A nanobody against an addiction module antitoxin, followed swap by swap

The target is the addiction module antitoxin from Tolypothrichaceae, possibly one domain of the full protein.

Target sequence: MTESGPLALRITKSARKDLIDLLFKFFKQVMTKILLLPENPRPQDYKQLKGYSGVYRVNSGEYRILYTILEDAIEVFRVGKRNDDEVYENL

Starting nanobody, numbered sequentially along the chain: QVQLQESGGGLVQAGGSLRLSCAVSGITFSTYFMYWYRQAPGKQRELVAIIAFNGVTLYADSAKGRFTISRDNTKNTVYLQMDNLKPEDTAVYYCNAWNLSGDYWGQGTQVTVSS

The structures and the shifts in binding described here were all computed by a model; none of them was measured in an experiment.

The first trial was V56I, in CDR2 of the nanobody. Val56 lay against Leu9, Leu35 and Pro38 of the target, a greasy patch shared by a strand and a helix. Per the model, V56I probably impaired recognition of the target, so the starting design remained the parent sequence. Ile56 was not placed with any confidence. The swap adds only one methylene group, and the contacts do not show why that should cost anything.

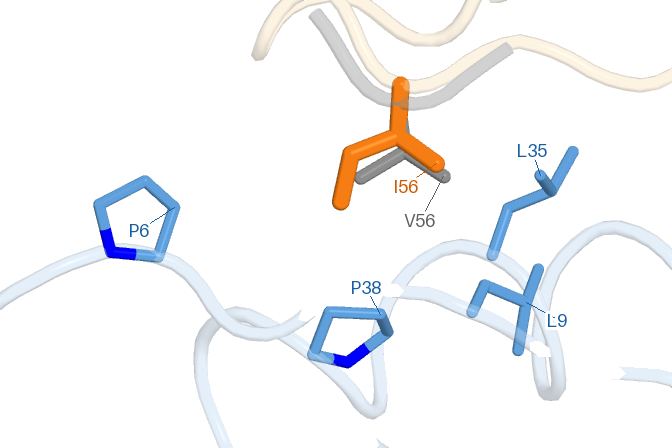
V56I, with the old side chain in gray, the new one in orange and target residues Pro6, Leu9, Leu35 and Pro38 in blue. These views use one predicted model apiece and draw its polar contacts as dashes; some don't hold up in repeat predictions, and the text doesn't count them.

The second trial was W98Y, in CDR3. Trp98 spread over three helical residues of the target: Lys28, Gln29 and Thr32. For W98Y, predicted affinity for the target was higher than that of the parent sequence, and the swap was carried forward. Tyr98 kept only the contact with Lys28. Elsewhere, the backbone of the binder's Tyr59 gained a hydrogen bond to Arg16, while Asn54 lost one to Glu39. A smaller aromatic ring may simply fit better over the lysine, though the contact list alone would not have forecast a gain.

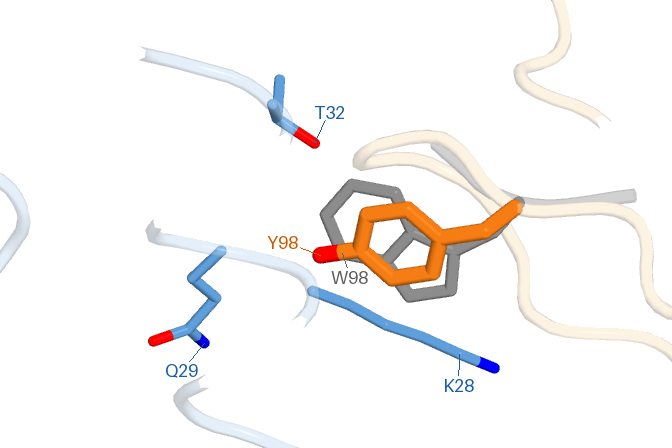
W98Y beside target residues Lys28, Gln29 and Thr32.

The third trial combined three CDR3 swaps: N96Y, Y98D and D103E. All three parent residues met Lys28 of the target, Asn96 through a hydrogen bond, Tyr98 through its ring and Asp103 through a salt bridge. According to the prediction, the combination made the binder far worse at holding the target, and the parent sequence stood. None of the new side chains was confidently placed. Y98D removed an aromatic ring and N96Y replaced a small polar group with a bulky one, but the trial cannot say which swap did the damage.

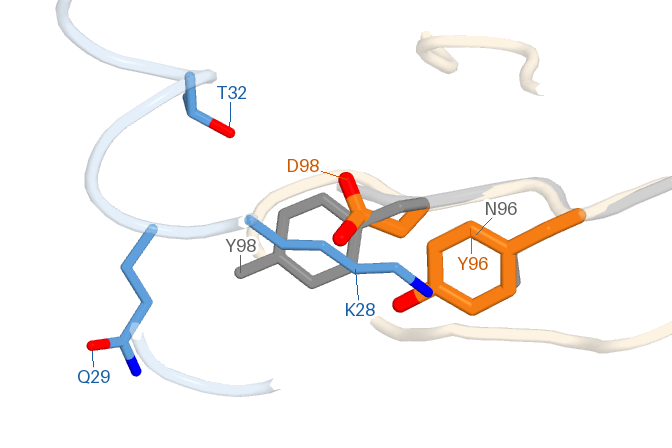
Y98D and N96Y, laid onto the earlier design's pose, near target residues Lys28, Gln29 and Thr32.

The fourth trial was I50R, in CDR2. Ile50 rested on Met31 of the target. The I50R variant was set against the parent sequence, and its predicted binding was found to be far inferior; the swap was dropped. The model gave no dependable position for Arg50. A likely reason is that a charged side chain is costly to bury where an oily one had met a methionine.

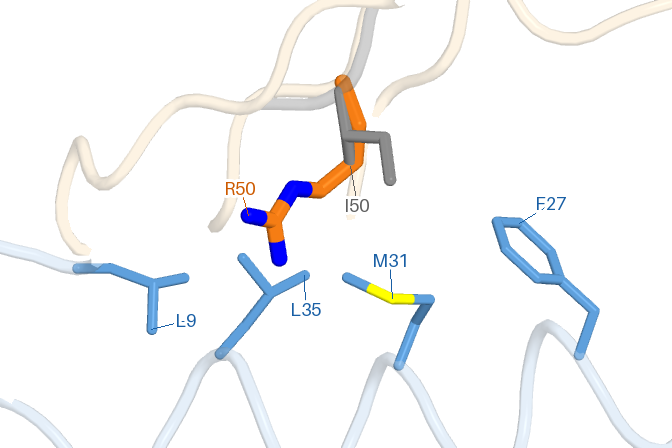
I50R, laid onto the earlier design's pose, near target residues Leu9, Phe27, Met31 and Leu35.

The fifth trial was N96L, which took one of the CDR3 positions on its own. Asn96 made a hydrogen bond to Lys28 of the target. Per the model, N96L probably impaired recognition of the target severely, and Asn96 was kept. Leu96 had no reliable placement. Leucine is close to asparagine in size but its side chain cannot form hydrogen bonds, so the lost polar contact with the lysine is the probable cause.

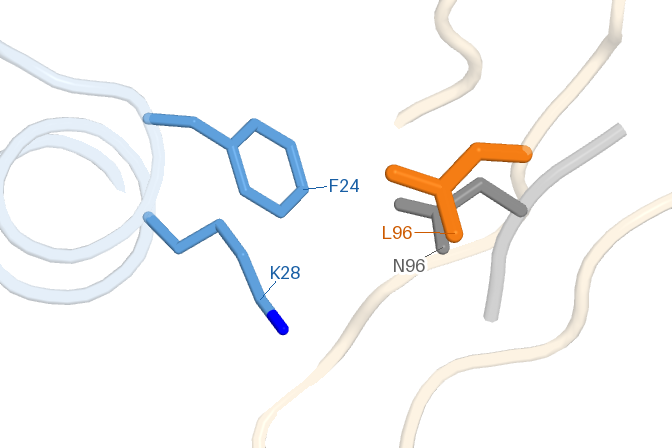
N96L beside target residues Phe24 and Lys28.

The sixth trial was Y98R, at the CDR3 position where tyrosine had replaced tryptophan. Tyr98 lay against Lys28 of the target. For Y98R, predicted affinity for the target was far lower than that of the parent sequence, which went on unchanged. Arg98 could not be placed with confidence. Arginine brings a positive charge towards a lysine that is itself positive, and repulsion between them probably contributed.

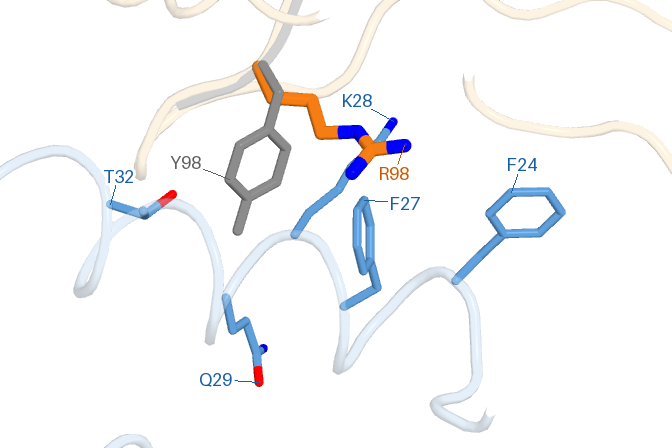
Y98R, laid onto the earlier design's pose, near target residues Phe24, Phe27, Lys28, Gln29 and Thr32.

The seventh trial joined F33T in CDR1 to N96G and Y98D in CDR3. Phe33 covered Thr32, Leu35 and Leu36 of the target, while Asn96 and Tyr98 both engaged Lys28. According to the prediction, the trio made the binder far worse at holding the target, and none of it was kept. No new side chain settled into a trustworthy position. Glycine has no side chain with which to replace asparagine's hydrogen bond, but the share owed to each swap remains unknown.

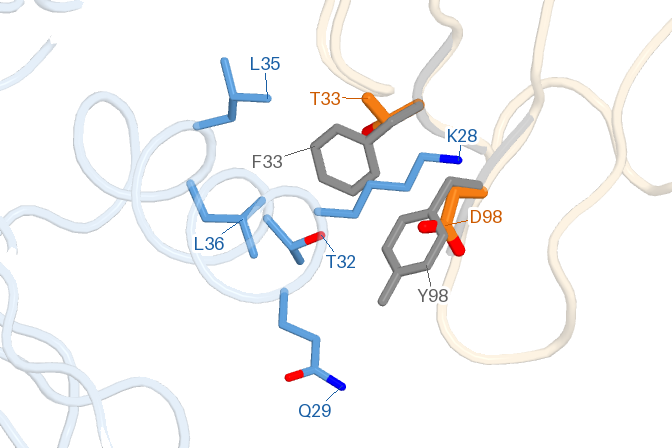
Y98D and F33T, laid onto the earlier design's pose, near target residues Lys28, Gln29, Thr32, Leu35 and Leu36.

The eighth trial was V56I again, this time in the design carrying Tyr98. Val56 still touched Leu9, Leu35 and Pro38 of the target. The V56I variant was set against the parent sequence, and its predicted binding was found to be indistinguishable; the parent was left as it was. Ile56 now had a clear position against Leu9 and Pro38, and Asn54 regained its hydrogen bond to Glu39. Valine and isoleucine are both compact and oily, which fits the near-even result.

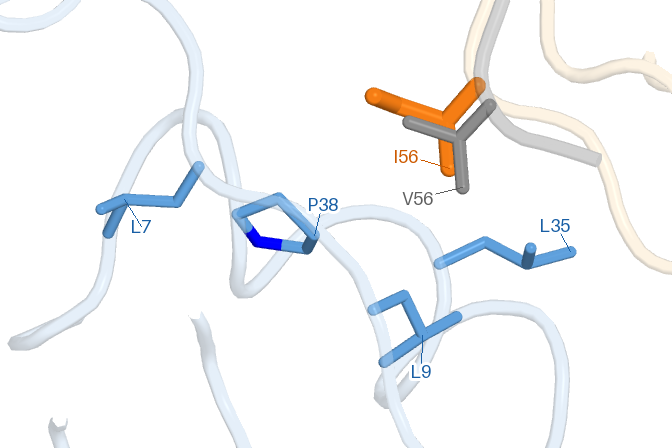
V56I in the design carrying Tyr98, beside target residues Leu7, Leu9, Leu35 and Pro38.

The ninth trial brought together F33W in CDR1 with A52Q and L58V in CDR2. Phe33 covered Thr32, Leu35 and Leu36 of the target, Ala52 only grazed Leu35, and Leu58 rested on Ile11 and Met31. Per the model, this set probably impaired recognition of the target badly, and it was discarded. All three new residues lacked a confident placement. The swaps enlarge two side chains and shorten a third, and nothing here separates their effects.

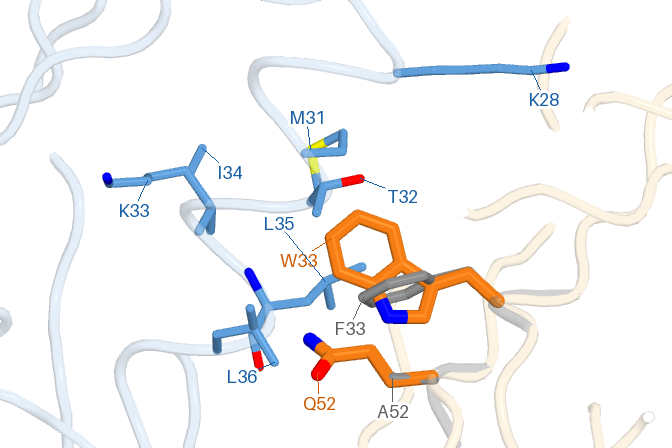
F33W and A52Q, laid onto the earlier design's pose, near target residues Lys28, Met31, Thr32, Lys33, Ile34, Leu35 and Leu36.

The tenth trial made T28I in CDR1 together with F53T and V56I in CDR2. Thr28 had no steady contact with the target, Phe53 lay on Leu36, and Val56 touched Leu9, Leu35 and Pro38. For the triple variant, predicted affinity for the target was higher than that of the parent sequence, and all three swaps were carried forward. Ile28 still had no lasting contact, Thr53 just brushed Leu36, and Ile56 met Leu9 and Pro38. Ala52 now lay against Leu35. Since V56I alone had made little difference in this same parent, the gain probably depended on T28I, F53T or the combination, but which is unresolved.

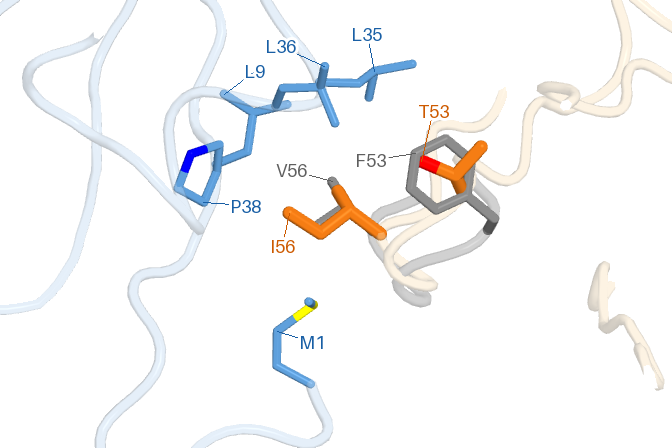
V56I and F53T beside target residues Met1, Leu9, Leu35, Leu36 and Pro38.

The eleventh trial was Y98L, in CDR3. Tyr98 lay against Lys28 of the target. According to the prediction, Y98L made the binder far worse at holding the target, so Tyr98 stayed. Leu98 was not confidently positioned. Leucine is oily but has no aromatic ring, which suggests that the ring itself matters beside this lysine.

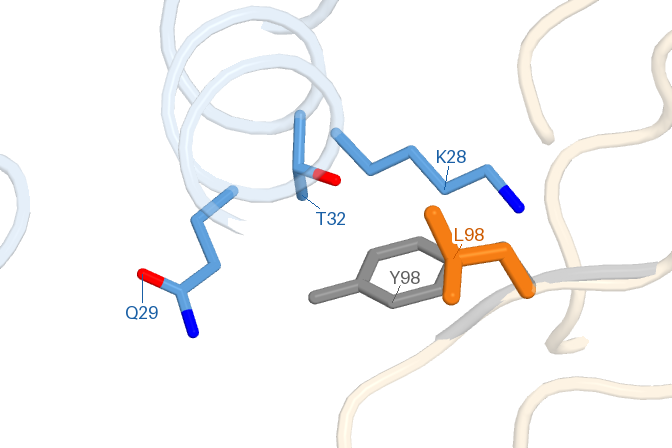
Y98L, laid onto the earlier design's pose, near target residues Lys28, Gln29 and Thr32.

The twelfth trial was F33Y, in CDR1. Phe33 covered Thr32, Leu35 and Leu36 of the target. The F33Y variant was set against the parent sequence, and its predicted binding was found to be inferior; phenylalanine was retained. Tyr33 kept Thr32 and Leu35 but lost Leu36. Leu58 gained contacts with Leu9 and Leu35, whereas Ile50 lost its contact with Leu35 and Asn54 its hydrogen bond to that residue's backbone. The added hydroxyl makes the ring both larger and more polar, which may suit this leucine-lined surface poorly.

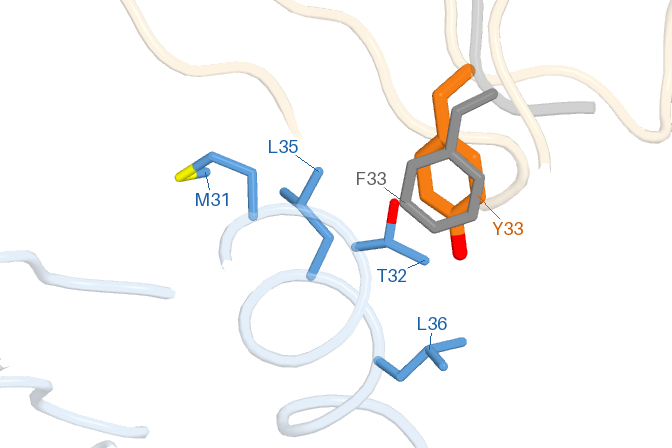
F33Y beside target residues Met31, Thr32, Leu35 and Leu36.

The thirteenth trial grouped Y35L in CDR1, I56Y in CDR2 and D103N in CDR3. Tyr35 lay against Lys28 of the target, Ile56 touched Leu9 and Pro38, and Asp103 formed a salt bridge with Lys28. Per the model, the group probably impaired recognition of the target severely, and the parent sequence stood. None of the replacements was placed reliably. D103N removes the negative charge that paired with the lysine, a plausible part of the loss, though the other two swaps may share it.

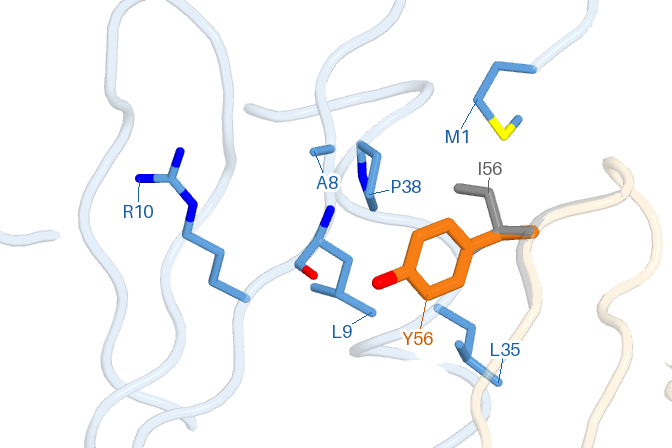
I56Y, laid onto the earlier design's pose, near target residues Met1, Ala8, Leu9, Arg10, Leu35 and Pro38.

The fourteenth trial was N54F, in CDR2. The side chain of Asn54 made a hydrogen bond to the backbone of Leu35 of the target and also lay against Glu39. For N54F, predicted affinity for the target was lower than that of the parent sequence, and asparagine was kept. Phe54 rested on Leu36 and Glu39. It gained an oily contact, but its side chain cannot replace the hydrogen bond, which probably explains the loss.

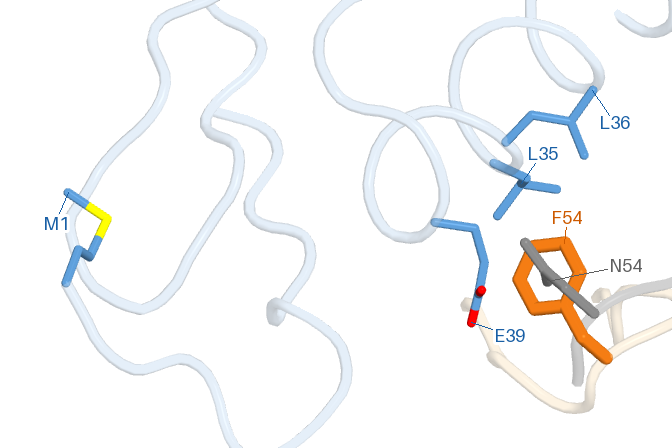
N54F beside target residues Met1, Leu35, Leu36 and Glu39.

The fifteenth trial was F33T, now on its own in CDR1. Phe33 covered Thr32, Leu35 and Leu36 of the target. According to the prediction, F33T made the binder no better or worse at holding the target, and the parent sequence was left unchanged. Thr33 had only a marginal contact with Leu35. Leu58 picked up Leu9 and Leu35, while Ile50 let go of Leu35. The new contacts from Leu58 may have offset the lost ring.

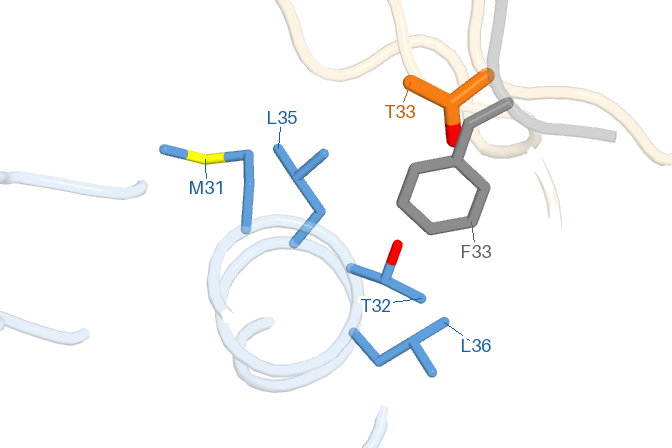
F33T beside target residues Met31, Thr32, Leu35 and Leu36.

The sixteenth trial was L58Y, in CDR2. Leu58 rested on Ile11 and Met31 of the target. The L58Y variant was set against the parent sequence, and its predicted binding was found to be far superior; the swap was carried forward. Tyr58 held both of those contacts and added Arg16. Its larger aromatic side chain probably helps by covering the oily pair and the arginine together.

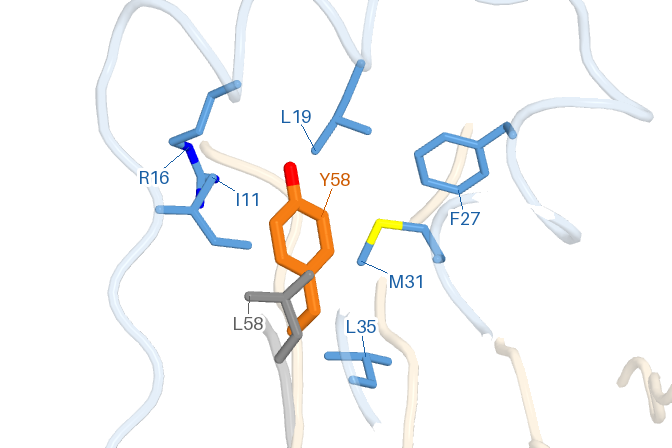
L58Y beside target residues Ile11, Arg16, Leu19, Phe27, Met31 and Leu35.

That was the last trial, and its variant was the best of the run. It differs from the starting nanobody by T28I, F53T, V56I, L58Y and W98Y, and is predicted to bind far better, with moderate confidence in the modelled interface.

Final nanobody: QVQLQESGGGLVQAGGSLRLSCAVSGIIFSTYFMYWYRQAPGKQRELVAIIATNGITYYADSAKGRFTISRDNTKNTVYLQMDNLKPEDTAVYYCNAYNLSGDYWGQGTQVTVSS

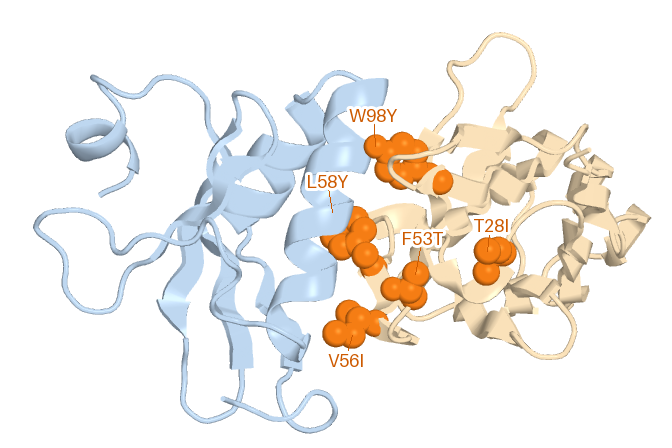
The whole final complex, with the target in pale blue, the binder in pale orange and the side chains that differ from the start as orange spheres.

What the predictions favor for this target is, first, a CDR3 built around Lys28. Position 98 wants an aromatic ring, with tyrosine ahead of tryptophan; leucine and arginine were both far worse. Position 96 wants a side chain that can hydrogen-bond to the lysine, as asparagine does. Asp103 supplies a matching negative charge and is best kept, although it was changed only alongside other residues. Added positive charge near Lys28 should be avoided.

CDR2 should present a mostly oily face. Position 50 wants a side chain like isoleucine, not a charged one. Position 56 accepts valine or isoleucine, with the verdict on isoleucine depending on the background. Position 58 favors tyrosine, which reaches Ile11, Met31 and Arg16. Within this face, Asn54 deserves to stay polar: its hydrogen bond to the backbone of Leu35 was absent in both N54F and F33Y, and both were predicted to be worse. Large contacts are not always needed, since F53T gave up most of one within a combination that improved.

In CDR1, position 33 is more forgiving than its contacts suggest. Threonine alone matched phenylalanine, while tyrosine was worse; tryptophan was tried only in a combination that failed, so its own effect is unknown.